The target is the ribosomal processing cysteine protease Prp from Lachnospiraceae.

Target sequence: MMTKIKITNVPGYCHIRIEGHAGYGFANLLPEGNDIVCAAISVLGQTAAQCIMDMSEAGKVGIKEMTIKDALIDIKAIPKQIHKSELDIMVKTIKTGYELLAKAHPAYISLGWET

Starting antibody Fv, with heavy and light chains each numbered sequentially: VH: QVQLVQSGAEVKKPGSSVKVSCKASGYTISLYLMHWVRQAPGQGLEWIGYILSKKGFKEYNQKFKDKATITADESTNTAYMELSSLRSEDTAVYYCARLKDEEDYWGQGTLVTVSS VL: DIQMTQSPSTLSASVGDRVTITCSASSSVYLLHWYQQKPGKAPKLLIYTNSNLQSGVPARFSGSGSGTEFTLTISSLQPDDFATYYCHQDGSDTDTFGQGTKVEVK

Modelled complex:
């Protein structure tokens, strides 16, 4: 089973989609190595969601879609122009985290970036 | 099957308030944004705001920030919008909606008429 | 806030006509949607995210454009297509609808 992480981050639009393993409960049914990968995927995905919610509360982005449930994190946000660089740094951080995971566990993670 | 069923039409006097309900079936409202949109007679659509109740987030169009209060009750799967200090310009059909790119659901609308 | 301007405001057409409605934005828009509304009814989504046809919408409807200029096209107008059409953009602060284009019988 492979988790798909797709991130689009262009001027005026950010879409983060993590599909397959978004909940720790699923990890309890998998081999011990898969539990570690699912936990890491979930923490990074929920960190991205929380950062975007915090930015929205501060008036820096508009949230257009936010779904956080078992096996799916789906976020669409539009940054204010003057705050775009802050969102870009957060997205780069999340991408780096997923790249490290994919390098360590290539059988479990599929990455797709659009910029 | 997703349905959004709104409360019935209301006739109100200027200065009063109204609370419009939107009961959802076929999905859990707390997991998605619930939007409110209005349409004055013969006019276009105006976005009022949304709630993401599971995370306690709301966002309002600045025009409506002091006019509208959006809430939700997860136990009844129902969203609410309260309008305060009603004026004749608030006469409109008010819609609740789940606006998702590939899945878009609207309530039937609630006419609120404000007259002296 | 991004201002959305639709053109034309009203359009008279006959069954079988090709109908083109434009939506212009005051600055670049990434997410643009098209809605159809008939009197006394809630809006109905036709096109989402610039050019994607909603499930159950006839293939005669199409959306195109990017940046600041977007177009809804009805390739051969049918009796069911006489309605008001709205563009809708998602923004960082406020979602914005165009003022509407009424397509009526010629």
């Amino acid at each position: 089973m492979m988790t798909k992480i797709k991130i689009t981050n262009v001027p005026g639009y950010c879409h983060i989609r993590i599909e397959g393993h978004a909940g720790y409960g699923f990890a309890n049914l998998l081999p011990e190595g898969n539990d570690i990968v699912c936990a890491a995927i979930s923490v990074l995905g929920q960190t991205a969601a929380q950062c975007i919610m915090d930015m929205s509360e501060a008036g820096k982005v508009g949230i257009k879609e936010m779904t956080i449930k078992d096996a799916l994190i789906d976020i669409k946000a539009i940054p204010k122009q003057i705050h775009k660089s802050e969102l870009d740094i957060m997205v780069k951080t999340i991408k780096t985290g997923y790249e490290l995971l994919a390098k360590a566990h290539p059988a479990y993670i599929s990455l797709g970036w659009e910029t | 099957q997703v349905q959004l069923v709104q409360s019935g039409a209301e006739v109100k006097k200027p200065g009063s308030s109204v609370k419009v309900s939107c009961k959802a079936s076929g999905y859990t409202i707390s997991l998605y944004l619930m939007h409110w949109v209005r349409q004055a007679p013969g006019q276009g659509l105006e976005w009022i705001g949304y709630i993401l109740s599971k995370k306690g987030f709301k966002e309002y169009n600045q025009k409506f920030k002091d006019k509208a209060t959006i809430t939700a009750d997860e136990s009844t799967n129902t969203a609410y919008m309260e309008l305060s200090s009603l004026r004749s310009e608030d006469t409109a059909v008010y819609y609740c909606a789940r606006l998702k790119d590939e899945e878009d659901y609207w309530g039937q609308g609630t006419l609120v008429t404000v007259s002296s | 806030d991004i201002q959305m301007t639709q053109s034309p405001s009203t359009l008279s057409a006959s069954v079988g006509d090709r109908v083109t409605i434009t939506c212009s934005a005051s600055s670049s828009v990434y997410l643009l949607h098209w809605y159809q509304q008939k009197p006394g009814k809630a809006p109905k989504l036709l096109i989402y995210t610039n050019s994607n046809l909603q499930s159950g919408v006839p293939a005669r409807f199409s959306g195109s454009g990017s940046g600041t200029e977007f177009t809804l096209t009805i390739s051969s107008l049918q009796p069911d297509d006489f309605a008001t059409y709205y563009c809708h953009q998602d923004g960082s602060d406020t979602d914005t609808f165009g003022q509407g284009t009424k397509v009526e019988v010629k």

All structures and binding effects here are computed predictions, not experimental measurements.

## Trial 1: light Gly91

Does light p.Gly91Ala weaken the predicted hold on the target relative to the incumbent, the best design so far?

Result: Yes, the predicted hold is greatly reduced, and the starting design stays. Gly91, in CDR-L3, hydrogen-bonds through its backbone to target Lys64, whereas the alanine variant cannot be placed with confidence. Even a methyl group may crowd this spot or disturb a backbone shape that glycine allows.

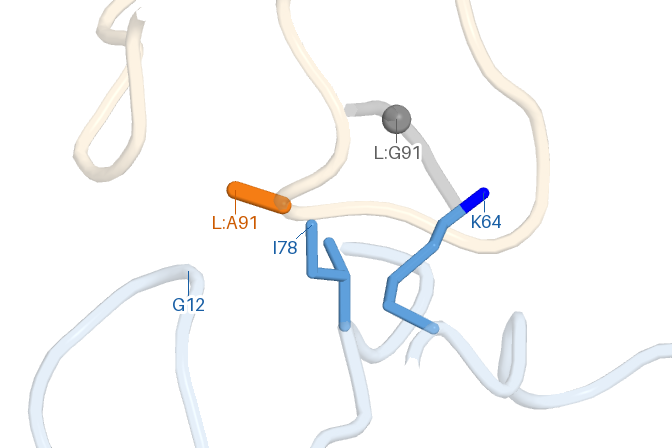
Light p.Gly91Ala is laid onto the earlier pose near target Gly12, Lys64 and Ile78, with the old side chain gray, the new one orange and target residues blue. The close-ups each come from a single predicted structure, whose polar contacts are dashed; some don't hold up in repeat predictions, and the text doesn't count them.

## Trial 2: heavy Asp101

Does heavy p.Asp101Asn favour or disfavour predicted binding?

Result: It plainly disfavours predicted binding and is dropped. Asp101, in CDR-H3, forms a salt bridge with target Lys76 but also lies near the like-charged target Glu65. Neutral asparagine yields no reliable pose, suggesting that the salt bridge is worth more than relief from the repulsion.

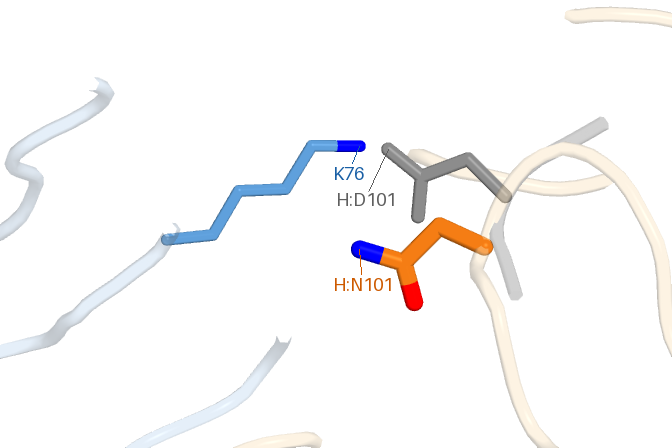
Heavy p.Asp101Asn is shown with target Lys76.

## Trial 3: heavy Ser53

Is heavy p.Ser53Ala a predicted upgrade over the incumbent?

Result: Yes, it is a clear predicted upgrade and becomes the incumbent. Neither serine nor alanine at this CDR-H2 position keeps steady contact with the target, but heavy Phe57 gains packing against target Ile63. The benefit is probably indirect, perhaps through the way the loop settles without the hydroxyl.

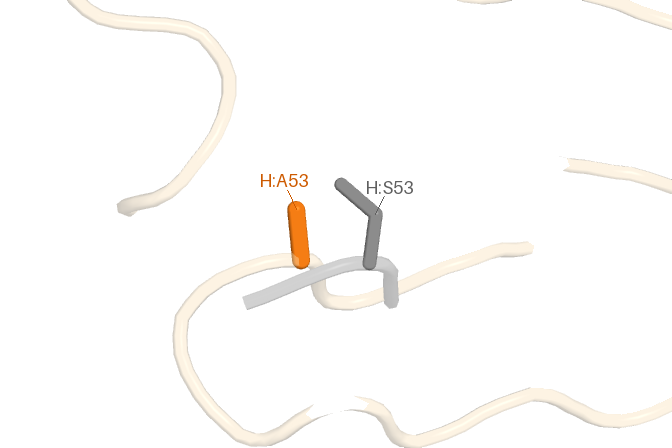
Heavy p.Ser53Ala is shown, with no target residue close enough to draw.

## Trial 4: light Ser92

In modelled binding, is light p.Ser92Trp an improvement or a regression?

Result: Neither; it is predicted to perform on par, so serine stays. Both residues make a backbone-to-backbone hydrogen bond with target Gly62 and lie against target Ile78 and Lys80. With tryptophan, neighbouring light Asp93 loses its salt bridge to target Lys80. The position seems to work mainly through its backbone, with no net reward for bulk.

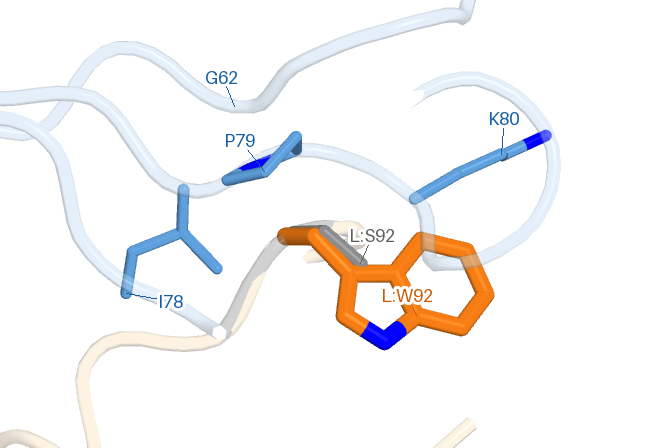
Light p.Ser92Trp is shown with target Gly62, Ile78, Pro79 and Lys80.

## Trial 5: heavy Leu33

Is predicted binding preserved with heavy p.Leu33Gly?

Result: No, predicted binding falls sharply, and leucine is kept. In the incumbent, this CDR-H1 leucine rests against Glu65 on a target strand. The glycine variant has no dependable pose. Removing the side chain probably leaves a gap and may loosen the loop.

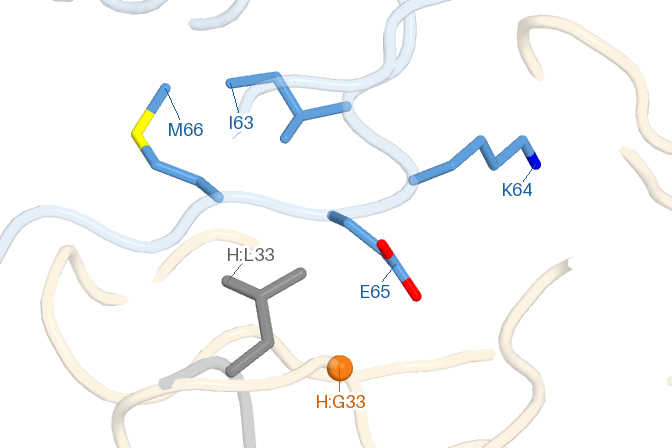
Heavy p.Leu33Gly is shown with target Ile63, Lys64, Glu65 and Met66.

## Trial 6: heavy Leu33

Does heavy p.Leu33Gln reduce how well the binder is expected to hold the target?

Result: Yes, the expected hold is much weaker, and the incumbent stands. Glutamine could in principle hydrogen-bond to target Glu65, where leucine packs, but no trustworthy arrangement emerges. A polar amide of roughly similar size appears to be a poor substitute for leucine's branched hydrocarbon.

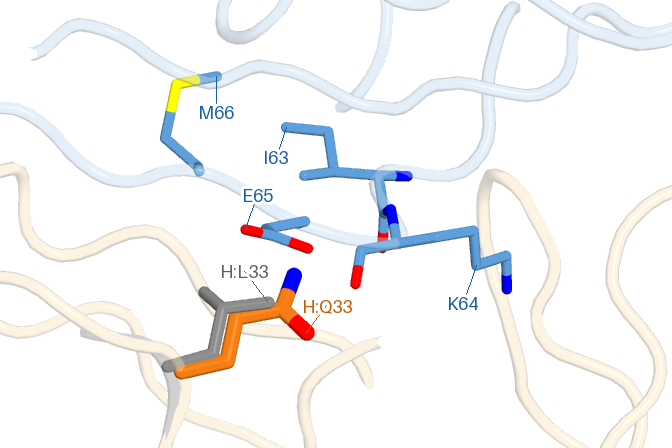
Heavy p.Leu33Gln is laid onto the earlier pose beside target Ile63, Lys64, Glu65 and Met66.

## Trial 7: heavy Lys55

Is heavy p.Lys55Ile favourable or unfavourable for modelled binding?

Result: It is strongly unfavourable in the model and is set aside. Lys55, in CDR-H2, lies against target Met53 and Ile68. Those hydrophobic partners might seem to invite isoleucine, yet the variant's placement is uncertain. The site may need lysine's reach, flexibility or charged tip, all of which isoleucine lacks.

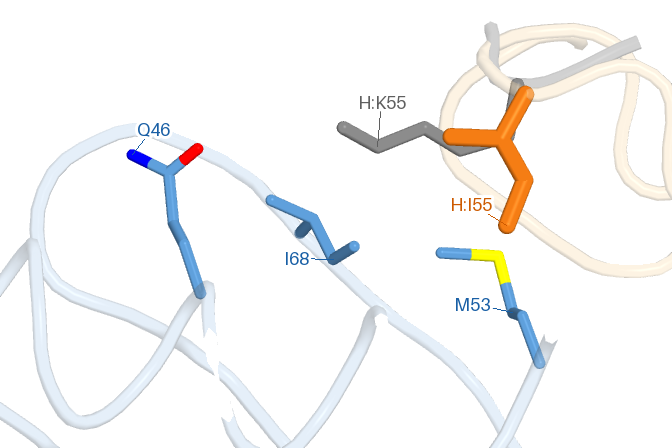
Heavy p.Lys55Ile is laid onto the earlier pose near target Gln46, Met53 and Ile68.

## Trial 8: light Thr94

Does light p.Thr94Val upgrade the incumbent's predicted binding?

Result: No, it is a sideways move in the predictions and is not adopted. Thr94, in CDR-L3, only grazes target Lys64, and the similarly shaped valine makes no lasting contact. Elsewhere, heavy Lys55 gains a hydrogen bond to target Gln46, without net benefit. The threonine hydroxyl seems to contribute little.

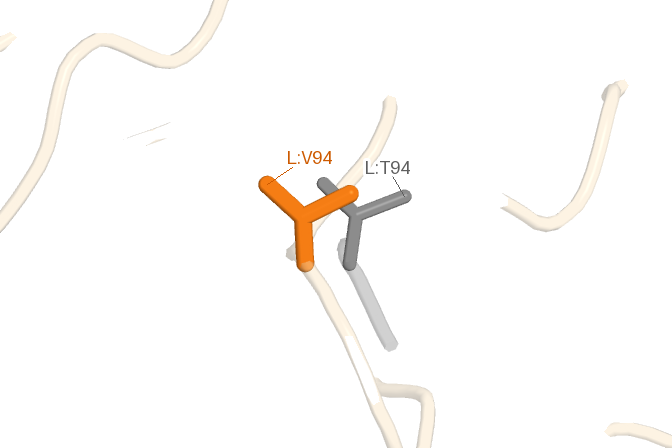
Light p.Thr94Val is shown, with no target residue near enough to draw.

## Trial 9: light Leu31

Is light p.Leu31Phe a predicted improvement or regression against the incumbent?

Result: It is a large predicted regression, so leucine remains. This CDR-L1 residue packs against target Tyr13. Phenylalanine might be imagined stacking on that ring, but the model finds no convincing pose. The larger, rigid side chain may not fit the space that leucine fills.

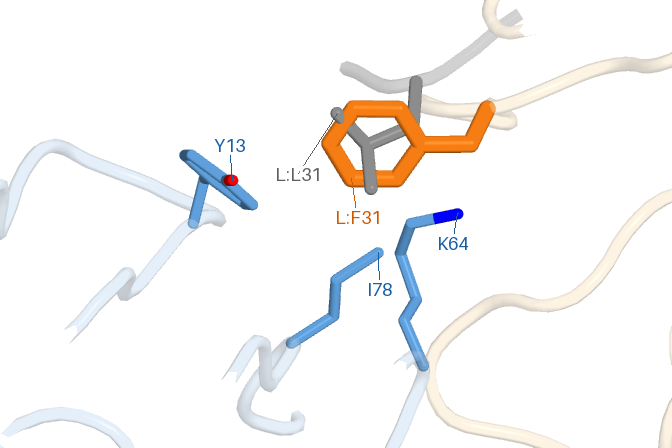
Light p.Leu31Phe is shown with target Tyr13, Lys64 and Ile78.

## Trial 10: heavy Leu33

Does the heavy p.Leu33Trp variant preserve computed binding?

Result: No, computed binding is much reduced, and the mutation is discarded. Leucine's packing on target Glu65 gives way to a complex that cannot be modelled with confidence. Hydrophobic character alone appears insufficient here, and the indole ring is probably too bulky.

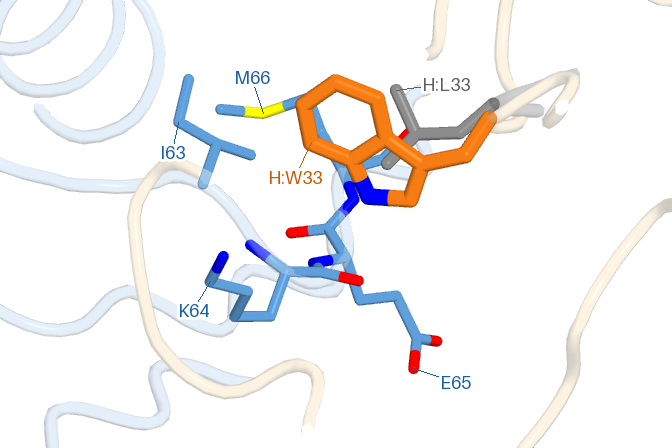
Heavy p.Leu33Trp is laid onto the earlier pose beside target Ile63, Lys64, Glu65 and Met66.

## Trial 11: heavy Leu31

Does heavy p.Leu31Asp loosen the predicted hold on the target?

Result: No, the predicted hold becomes much firmer, and this variant, which retains heavy p.Ser53Ala, is the new incumbent. Leucine at this CDR-H1 position merely brushes target residues Met66 through Lys69. Aspartate makes a backbone-to-backbone hydrogen bond with target Ile68 and packs against target Lys69, while heavy Lys54 gains packing on target Ile68.

The smaller side chain may let the loop sit closer to the target strand. Its negative charge may also suit the nearby lysine, although no salt bridge is seen.

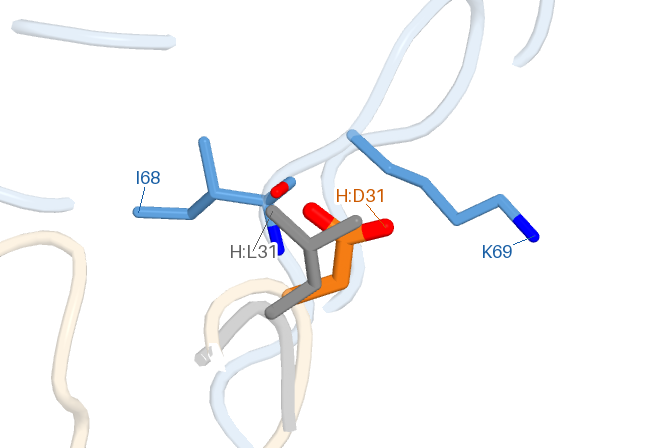
Heavy p.Leu31Asp is shown with target Ile68 and Lys69.

## Trial 12: heavy Lys55

Is heavy p.Lys55Arg predicted to favour or disfavour binding?

Result: It is predicted to do neither, and lysine stays. Arginine keeps the packing against target Met53 and Ile68 and adds hydrogen bonds to target Gln46 and Gln50. These bring no evident gain, perhaps because they replace bonds to water. Taken with the isoleucine result, this suggests a preference for a long, flexible, positively charged side chain.

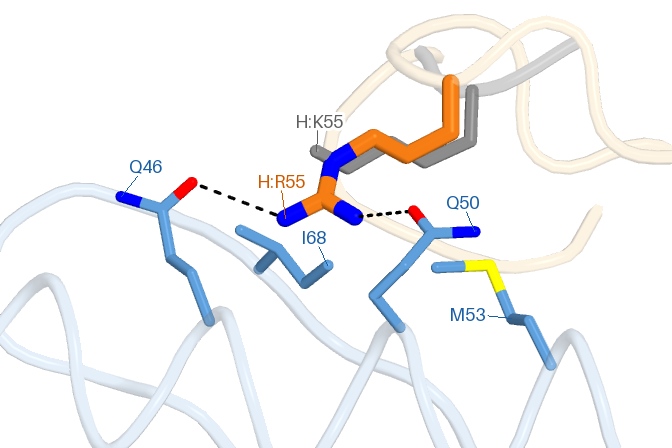
Heavy p.Lys55Arg is shown with target Gln46, Gln50, Met53 and Ile68.

## Trial 13: heavy Leu52

Is heavy p.Leu52Met an upgrade for modelled binding?

Result: No, modelled binding is about level, and the incumbent is unchanged. Leu52, in CDR-H2, rests on target Met66. Methionine keeps that contact and also reaches target Ile68, while heavy Phe57 gains contact with target Ser56. Either hydrophobic side chain seems adequate, and the extra contacts do not explain why the outcome is unchanged.

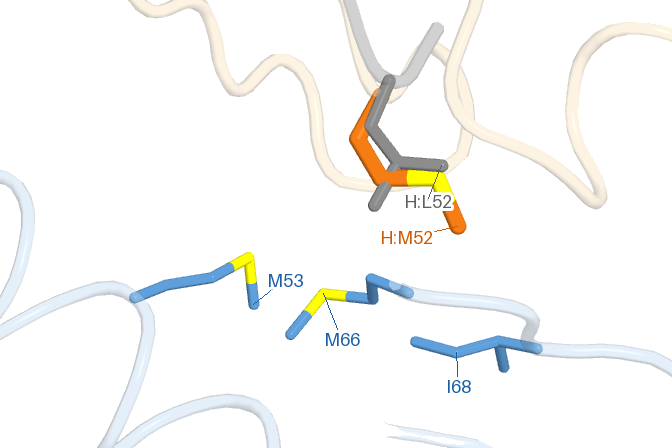
Heavy p.Leu52Met is shown with target Met53, Met66 and Ile68.

## Trial 14: heavy Leu33

For predicted binding, is heavy p.Leu33Pro an improvement or a regression?

Result: It is a steep predicted regression and is not kept. In the present incumbent, Leu33 packs on both Glu65 and Met66 of the target. With proline, the binding pose is unresolved. Its ring probably cannot reproduce leucine's packing and may also distort the backbone.

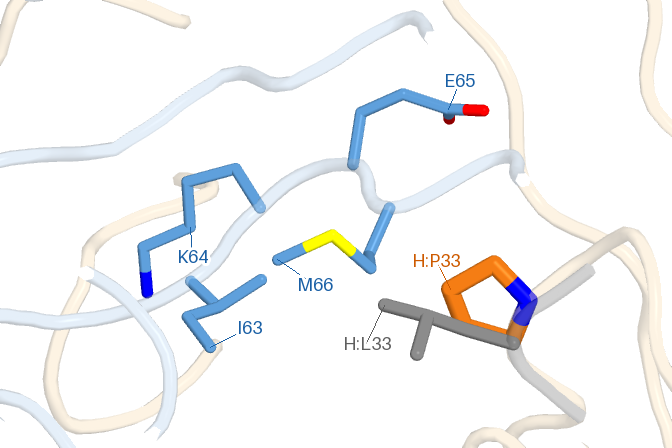
Heavy p.Leu33Pro is laid onto the earlier pose beside target Ile63, Lys64, Glu65 and Met66.

## Trial 15: heavy Leu33

Is binding expected to be preserved with heavy p.Leu33Asn?

Result: No, it is expected to drop substantially, so leucine stays. Asparagine branches at the same carbon as leucine, yet gives no credible pose in place of the packing on target Glu65 and Met66. A similar outline seems not to be enough when the side chain is polar.

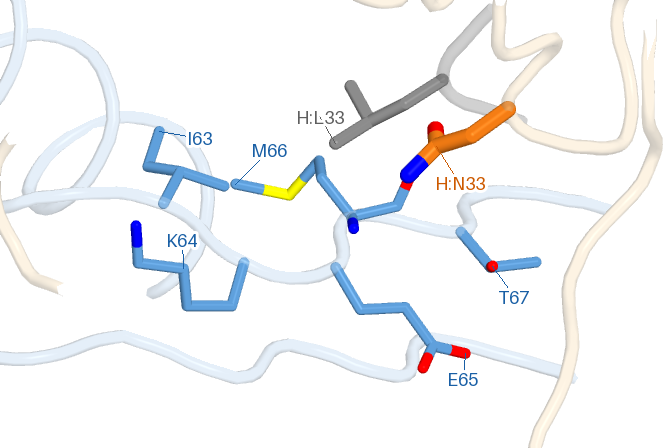
Heavy p.Leu33Asn is shown with target Ile63, Lys64, Glu65, Met66 and Thr67.

## Trial 16: heavy Leu33

Does heavy p.Leu33Lys reduce the binder's modelled grip on the target?

Result: Yes, the modelled grip is far weaker, and the incumbent stands. Leucine's contacts with target Glu65 and Met66 might suggest room for a lysine salt bridge, but the variant cannot be positioned reliably. Heavy Lys100 already pairs with that glutamate, and another charge probably cannot replace a close nonpolar fit.

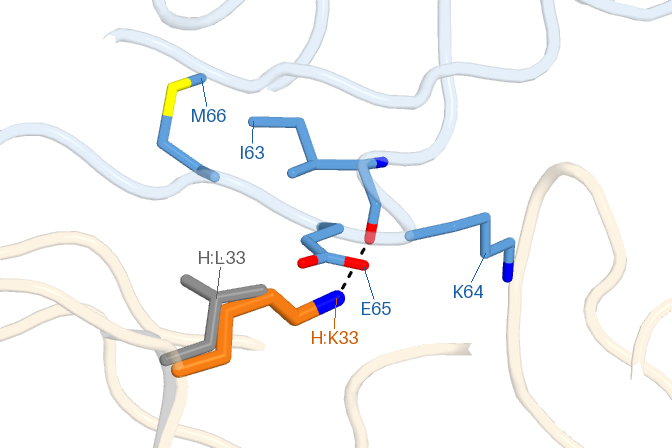
Heavy p.Leu33Lys is shown with target Ile63, Lys64, Glu65 and Met66.

## Trial 17: heavy Leu33

Does heavy p.Leu33Ser favour or disfavour computed binding?

Result: It heavily disfavours computed binding and is not carried forward. Serine trades leucine's packing on target Glu65 and Met66 for a hydrogen bond to Glu65. Heavy Leu52 gains contact with target Ile63, and heavy Phe57 with target Ser56. However, heavy Asp31 loses its backbone bond to target Ile68, heavy Lys55 leaves that same residue, and heavy Phe57 leaves target Met53. Leucine thus appears to help seat both CDR-H1 and CDR-H2.

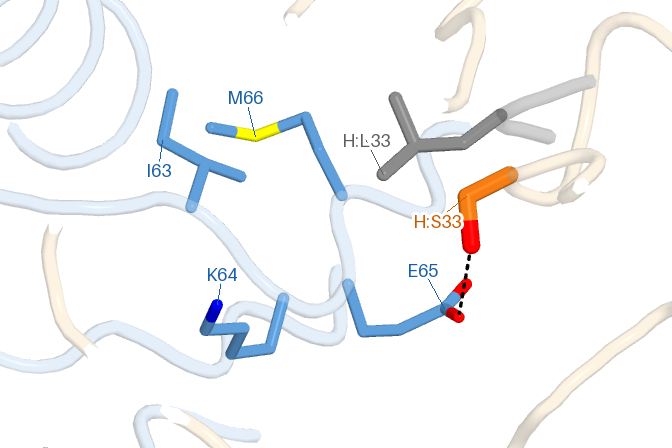
Heavy p.Leu33Ser is shown with target Ile63, Lys64, Glu65 and Met66.

## What the target wants

The best design overall carries heavy p.Leu31Asp/p.Ser53Ala. It is predicted to bind far better than the start, with moderate confidence in the modelled interface.

Final sequence: VH: QVQLVQSGAEVKKPGSSVKVSCKASGYTISDYLMHWVRQAPGQGLEWIGYILAKKGFKEYNQKFKDKATITADESTNTAYMELSSLRSEDTAVYYCARLKDEEDYWGQGTLVTVSS VL: DIQMTQSPSTLSASVGDRVTITCSASSSVYLLHWYQQKPGKAPKLLIYTNSNLQSGVPARFSGSGSGTEFTLTISSLQPDDFATYYCHQDGSDTDTFGQGTKVEVK

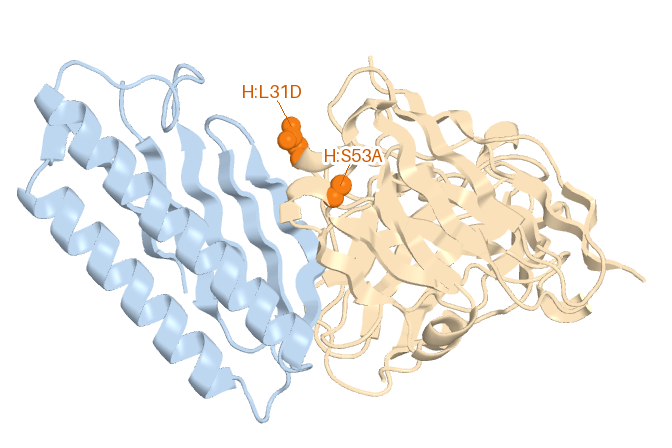
The whole final complex is shown with the target pale blue, the binder pale orange and the side chains that differ from the start as orange spheres.

The predictions favour a binder that follows the target from Gly62 to Lys69, with backbone hydrogen bonds from light Ser92 to target Gly62, light Gly91 to target Lys64, and heavy Asp31 to target Ile68. Glycine is preferred at light 91, aspartate over leucine at heavy 31, and alanine over serine at heavy 53, just off the contact surface.

They also favour closely fitted nonpolar packing: leucine at heavy 33 against target Glu65 and Met66, leucine at light 31 against target Tyr13 and Ile78, and leucine or methionine at heavy 52 against target Met66. Heavy 55 suits lysine or arginine lying across target Met53 and Ile68.

Among the charged contacts, the predictions support keeping heavy Asp101 opposite target Lys76. Heavy Lys100 pairs with target Glu65 and Asp74, light Asp95 with target Lys64, and light Asp93 with target Lys80, although these three binder positions are untested, as are the contacting aromatics heavy Tyr32, heavy Phe57 and light Tyr30.

The changes to avoid, on these predictions, are replacing heavy Leu33, enlarging light Gly91 or light Leu31, neutralising heavy Asp101, and putting a short, branched hydrophobe at heavy 55. Extra bulk, hydrogen bonds or contacts do not by themselves improve predicted binding.